The target is a DNA-binding protein from Microbacteriaceae, possibly a single domain of it: MPEPVDFGAEVAAVVRAIPPAHVMTYGDVAAVLGSRASRAVGKVMAHEGSDLPWWRVVRSGGLPPVHHEARALEQYRVEGTPLRWSRDGASWRLDMRRARWSPSGDGWTDDGPPDEPDEPDGLGG

The starting design is a 65-residue minibinder: PYKREKQYARVIRNIAERSKNPKIAIRIFKRLLRKGKRKGLLSPKMIRKAERYLRRAERKLRRQQ

The two are predicted to dock like this:
Amino acid sequence: MPEPVDFGAEVAAVVRAIPPAHVMTYGDVAAVLGSRASRAVGKVMAHEGSDLPWWRVVRSGGLPPVHHEARALEQYRVEGTPLRWSRDGASWRLDMRRARWSPSGDGWTDDGPPDEPDEPDGLGG
Amino acid sequence: PYKREKQYARVIRNIAERSKNPKIAIRIFKRLLRKGKRKGLLSPKMIRKAERYLRRAERKLRRQQ
Repeated sequence: MPEPVDFGAEVAAVVRAIPPAHVMTYGDVAAVLGSRASRAVGKVMAHEGSDLPWWRVVRSGGLPPVHHEARALEQYRVEGTPLRWSRDGASWRLDMRRARWSPSGDGWTDDGPPDEPDEPDGLGG
Repeated sequence: PYKREKQYARVIRNIAERSKNPKIAIRIFKRLLRKGKRKGLLSPKMIRKAERYLRRAERKLRRQQ
């Protein structure tokens, strides 16, 4: 499906709406926009994400944006975003049960994508 | 019950308040409001409040054109 001409601005509007200490997946953002193109969301984040709260858009399973894990962690600490740490404390991911911002609480299952895309490229710095 | 409606309304409100482009914000707002009504995610009171807000936003956009 072709993306709207102003798709990047739509993505930005959704991302700016995510509250502190909460996250959406790339697929969640696409679903809010009525799109199945979560890769296109990733492209917008890579090109325009530096002016957005980019750490609030994450990969499925609660994985932070690729190549920006340490910078994202700093933001999660500042905002109090719930994390899940491994038992030995060596690794972490977002605690999606607590942190995932989905208006329905279970995502957009009636028109959500069948699967989430593979990780998009990292955010442009 | 409508226990998720506060989060749903927050997304709608945040888009309206934080958008730099009112035409885009109105389009997304309408989409989310239509979905929330269809899925039963919003109380009638919240729907009326959201629809009033939308009408005001649309009037403001028409004045700017």

The site combines a nonpolar helical surface (target A9, A13, V14, A17, V32 and L33) with a loop carrying W101 and P103, and includes charged residues such as E10 and R16. Binder helix 1 lies against that loop and target R16 and A17, while helix 2 covers target A9, E10, V32 and L33.

All structures and outcomes here are computed predictions, plausible but never checked by experiment. Each variant is compared with the parent sequence, meaning the best design up to that point.

## Variant 1: I24A

Binder I24, in helix 2, rests against target A9 and E10. With I24A, the binder is predicted to be looser than the parent sequence, so isoleucine stays. The variant cannot be placed reliably on the target. Lost nonpolar contact may matter in this background, but there is no dependable structure to check.

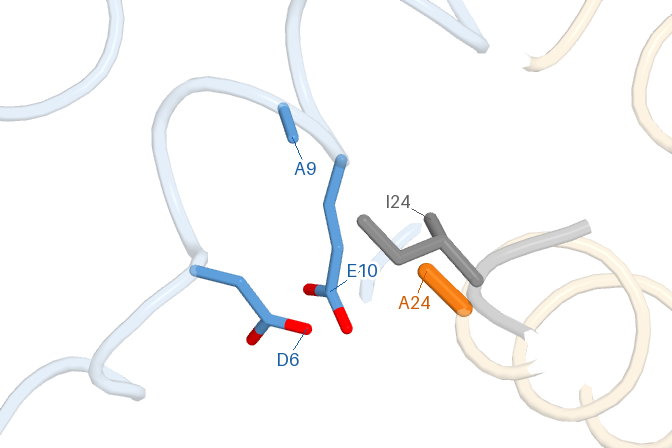
I24A is overlaid on the parent pose near target D6, A9 and E10, with the old side chain gray, the new one orange and target residues blue. These views use one predicted model apiece and draw its polar contacts as dashes; the text goes by what most predictions agree on, which may be fewer bonds.

## Variant 2: R18L

Binder R18, in helix 1, lies against target R16 and hydrogen-bonds to its backbone, although it also sits near the positive target R56. The predicted verdict on R18L is an impaired binder, and it is dropped. No convincing bound arrangement emerges. Leucine has no side-chain hydrogen-bond donor, which probably costs more than relieving the repulsion gains.

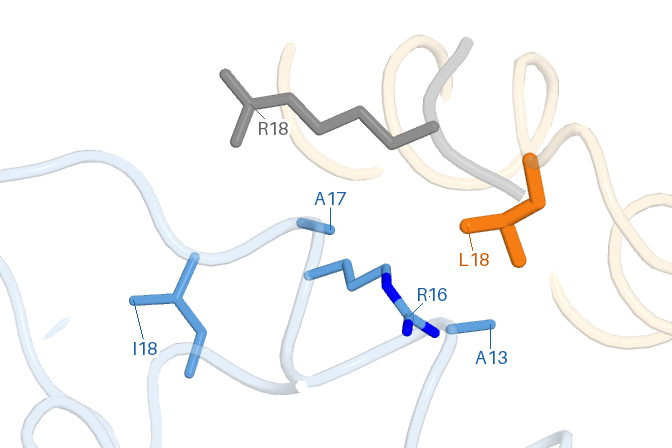
R18L is overlaid on the parent pose beside target A13, R16, A17 and I18.

## Variant 3: I24F

I24F puts an aromatic ring where the binder's isoleucine meets target A9 and E10. The expectation is that this weakens binding, so the parent sequence stands. The variant's position on the target is uncertain. A plausible reading is that phenylalanine is too bulky to sit so close to the target helix.

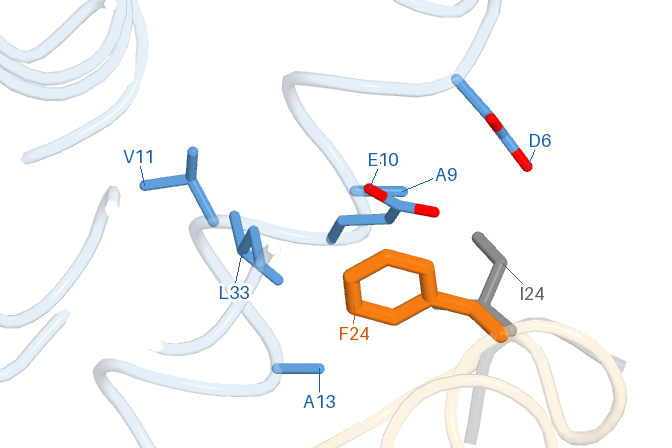
I24F is overlaid on the parent pose near target A9, E10, A13 and L33.

## Variant 4: R31W

In helix 2, binder R31 touches target L33 and donates a hydrogen bond to its backbone. Basically, R31W pushes predicted binding downward, and it is not kept. The model settles on no trustworthy pose. Tryptophan can donate a hydrogen bond too, but its rigid ring may not reach a carbonyl that flexible arginine can.

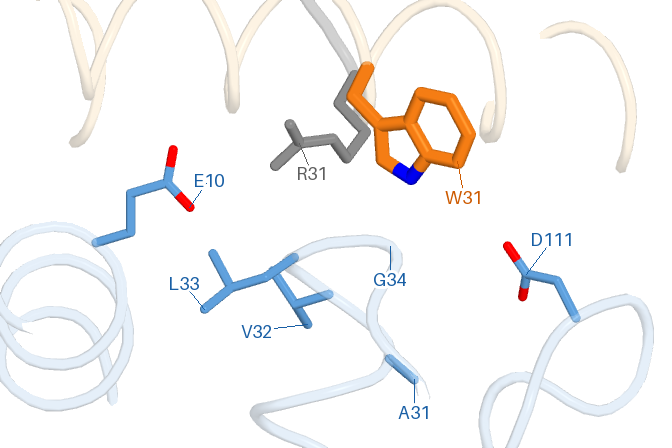
R31W is overlaid on the parent pose beside target V32, L33 and G34.

## Variant 5: V11F

Binder V11, in helix 1, contacts target W101 and P103. If V11F is made, binding is predicted to be far better, and this variant becomes the parent sequence.

The binder shifts on the target, and F11 keeps both loop contacts while also reaching target A17 and V32. The ring likely fills a nonpolar space between the loop and the helices that valine is too short to span, burying more hydrophobic surface.

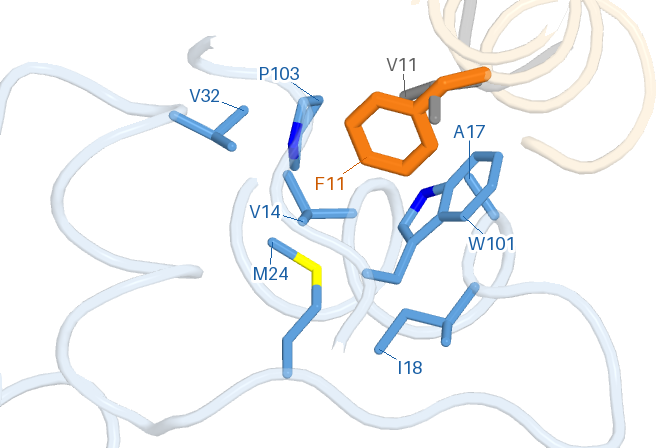
V11F is shown among target A17, V32, W101 and P103, with the old binder overlaid on the new pose.

## Variant 6: K20F

K20, in the loop after binder helix 1, leans on target R16 despite their like charges. The model says K20F weakens the interface, so lysine stays. F20 still touches R16, and binder R18 is no longer close to target R56. Less repulsion ought to help, so the contacts do not explain this result.

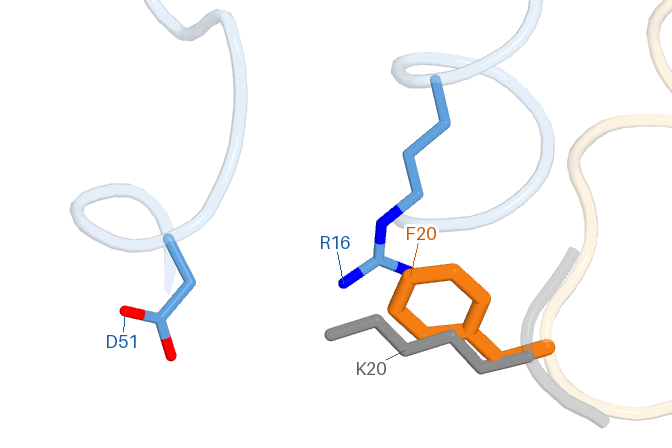
K20F is shown with target R16 and D51.

## Variant 7: I24A

I24A is now made in the F11 background, where binder I24 contacts target D6, A9 and E10. The binder comes out tighter than the parent sequence in the prediction, and the substitution is carried forward.

A24 still meets target A9 and E10, and binder N21 gains contact with A9. In the shifted pose, a smaller side chain may let the neighboring loop settle closer. The same substitution is unfavorable in the starting design, so a change of pose can make an earlier result worth retesting.

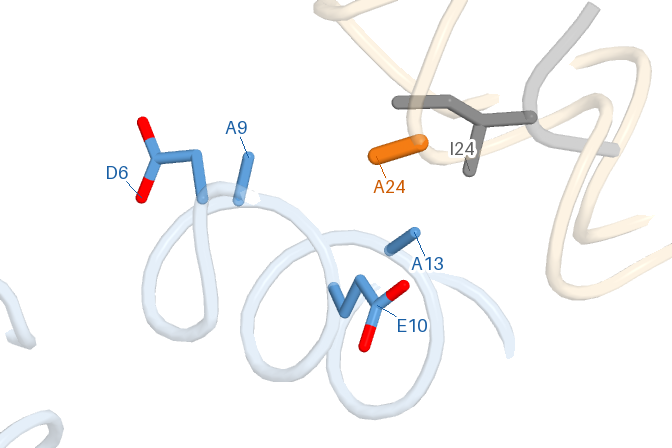
I24A is shown with target D6, A9, E10 and A13.

## Variant 8: S19V

Binder S19, in the loop, only grazes target A13 and R16. The computed verdict on S19V is a badly impaired binder, so serine stays.

V19 sits against target A13 and the pose moves. Binder N14 and I15 pick up target W101, and F11 picks up S102. However, F11 leaves target A17, while binder Q7 and Y8 lose W101 and S104, respectively. The branched side chain may lever helix 1 out of its preferred position.

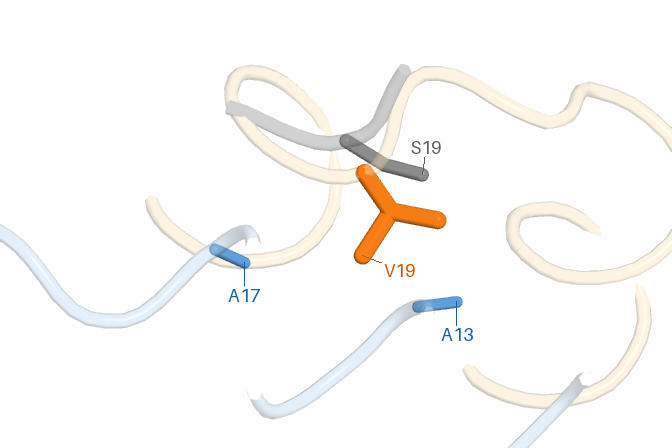
S19V is shown near target A13 and A17, with the old binder overlaid on the new pose.

## Variant 9: K3R

K3, early in binder helix 1, has no persistent contact with the target. K3R is expected to leave binding about unchanged, and the parent sequence is retained. Arginine finds no lasting partner either, which makes sense for a charge-preserving swap outside the interface.

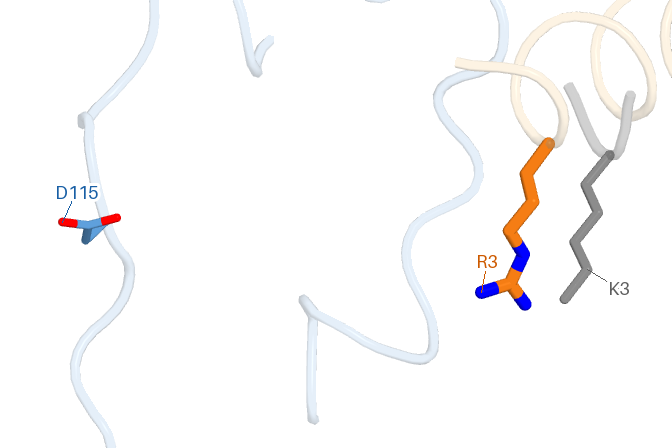
K3R is shown with target D115.

## Variant 10: R18F

R18F replaces the binder arginine that lies along target R16 and bonds to its backbone, near target R56. This pushes predicted binding sharply downward, and it is discarded. F18 keeps the contact with R16 but loses the hydrogen bond. Together with R18L, this suggests that nonpolar bulk cannot stand in for arginine's polar end here.

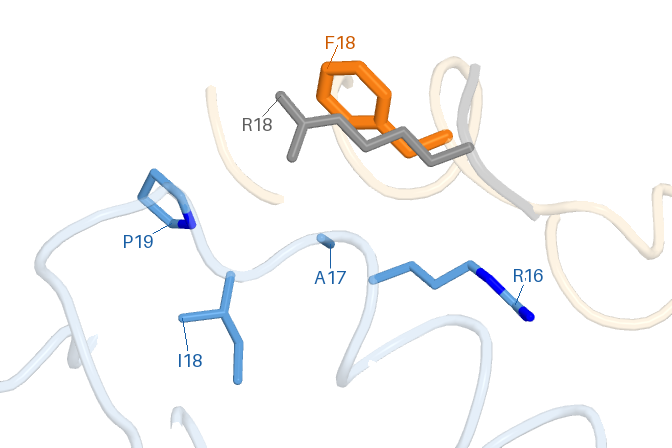
R18F is shown with target R16, A17, I18 and P19.

## Variant 11: Q7L

Binder Q7, in helix 1, rests on target W101. With Q7L, modelled binding is much poorer, so glutamine stays. L7 touches target P19 and H22 as well as W101, but the binder moves, and F11 trades target V32 for V14. The extra local contacts apparently do not make up for displacing the ring.

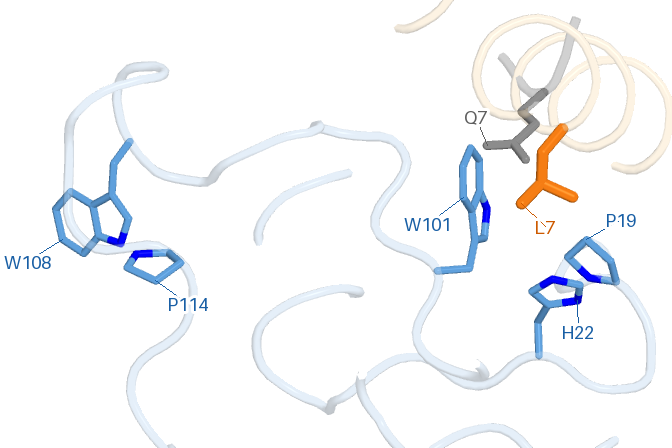
Q7L is shown with target P19, H22 and W101.

## Variant 12: F11Y

F11Y adds a hydroxyl to the binder ring lying among target A17, V32, W101 and P103. The model says this greatly weakens the interface, and phenylalanine is kept. Y11 hydrogen-bonds to the backbone of target V14 but loses V32. Burying a hydroxyl means stripping away its water, and the new bond probably fails to repay both that cost and the lost packing.

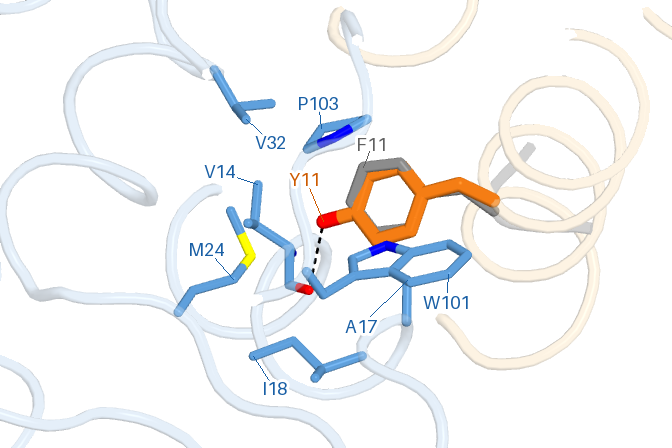
F11Y is shown among target V14, A17, V32, W101 and P103.

## Variant 13: K20Y

K20Y changes the binder's loop lysine, which lies against the like-charged target R16. The variant is predicted to bind far more loosely than the parent sequence and is dropped. It has no reliable bound pose to interpret. Since both aromatics fare poorly, this loop position may prefer a flexible, well-solvated side chain.

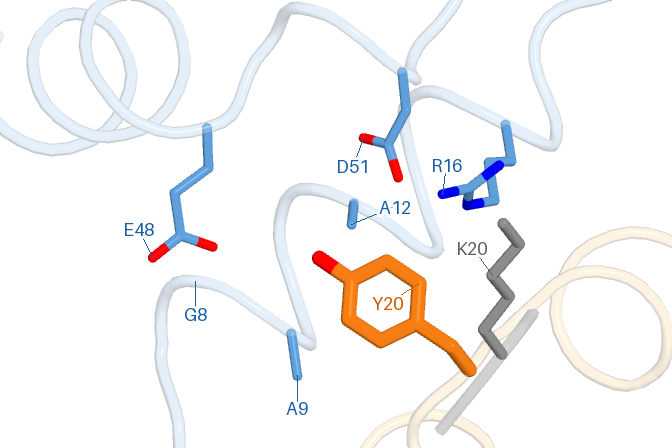
K20Y is overlaid on the parent pose near target A9, A12, R16 and D51.

## Variant 14: I28V

Binder I28, in helix 2, contacts target E10, V14 and L33, and I28V shortens it by one carbon. The predicted verdict is an improved binder, which becomes the parent sequence. V28 keeps E10 and L33 while giving up V14. The contacts alone do not explain the gain, though less bulk may let helix 2 sit more comfortably.

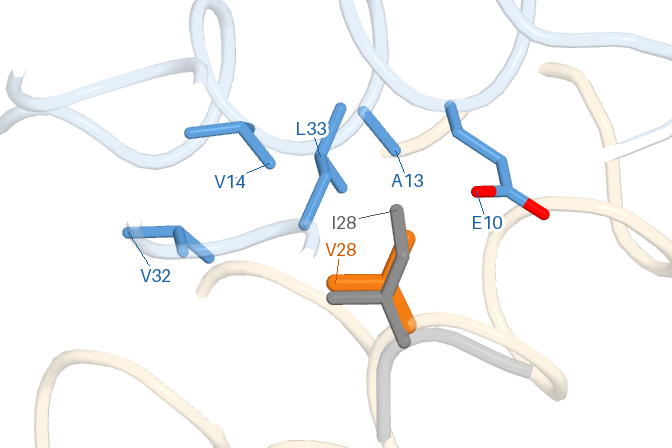
I28V is shown with target E10, V14 and L33.

## Variant 15: L41D

L41, in the loop after binder helix 2, touches target S104. L41D is expected to weaken binding substantially, so leucine stays.

D41 makes no stable target contact, and binder K35 loses its salt bridge to target D106. Elsewhere, binder V28 trades target L33 for V14, F11 also reaches V14, and Y8 bonds to the backbone of target P103. Aspartate likely sacrifices useful packing, and its charge may be unwelcome near D106.

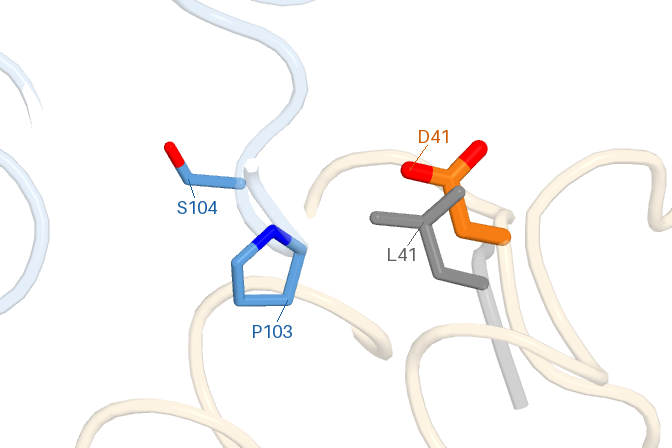
L41D is shown with target P103 and S104.

## Variant 16: A24V

Binder A24 sits against target A9 and E10, and A24V adds two methyl groups there. This moves computed binding downward, and alanine is retained. V24 touches the same residues, but binder N21 loses target A9. That reverses the contact gained with alanine and supports the idea that, with F11 present, this position should be small.

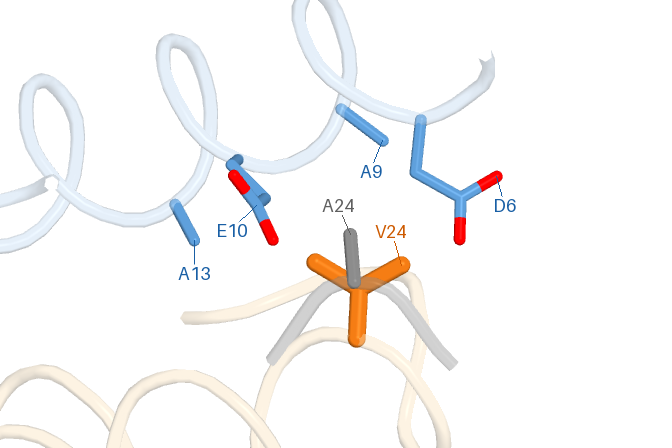
A24V is shown with target D6, A9, E10 and A13.

## Variant 17: L41I

L41I moves the branch point of the binder side chain touching target S104. If it is made, binding is predicted to be comparable, and the parent sequence stays.

I41 keeps S104. Binder F11 and L32 gain target W108, and I15 gains V14, while binder R10 loses target P19 and K35 loses its salt bridge to D106. These changes may roughly cancel, with either aliphatic residue serving at position 41.

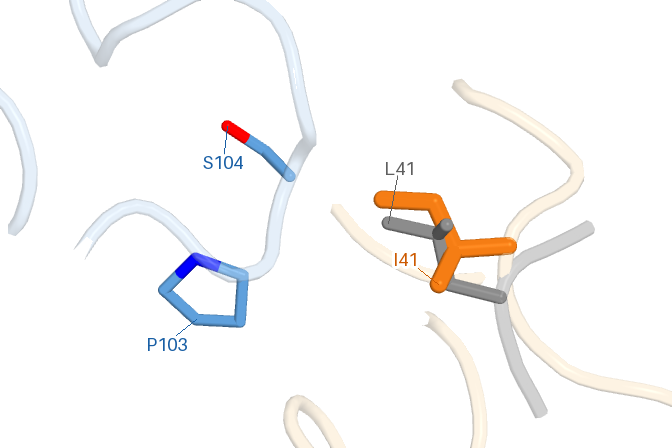
L41I is shown with target P103 and S104.

## What the target wants

The best design carries V11F, I24A and I28V, and is predicted to bind far better than the start, with a confidently modelled interface: PYKREKQYARFIRNIAERSKNPKAAIRVFKRLLRKGKRKGLLSPKMIRKAERYLRRAERKLRRQQ

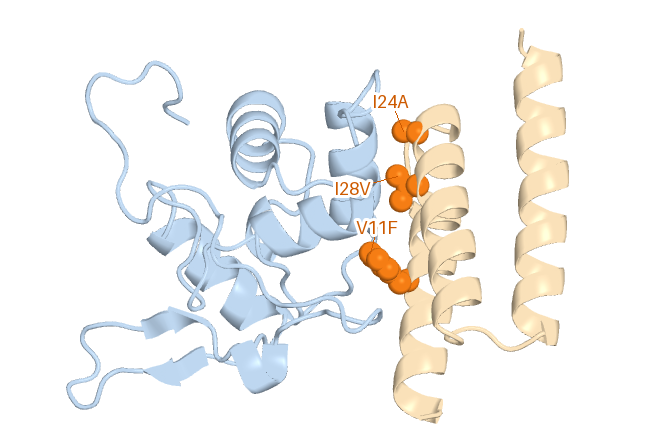
The final complex shows the target in pale blue and the binder in pale orange, with the V11F, I24A and I28V side chains as orange spheres.

Above all, the predictions favor a nonpolar aromatic at binder position 11, bridging target A17 and V32 to W101 and P103. Phenylalanine does much better there than valine or tyrosine. With that ring in place, they favor small nonpolar side chains on helix 2: alanine at 24 against target A9 and E10, and valine at 28 against E10 and L33.

Around this core, they favor keeping arginine at binder positions 18 and 31. R31 bonds to the backbone of target L33, and R18 lies against target R16, although its earlier hydrogen bond is not seen in the final model. Position 41 suits leucine or isoleucine. Binder R27 pairs with target E10, and K35 and K39 with target D106, though none of these is tested by substitution.

The predictions argue against aromatics at binder positions 18, 20, 24 and 31, aspartate at 41, and the hydrophobic replacements tried at Q7, R18 and S19. Several unfavorable variants gain contacts or ease charge repulsion, so judge a substitution by the whole interface, especially by whether F11 stays seated.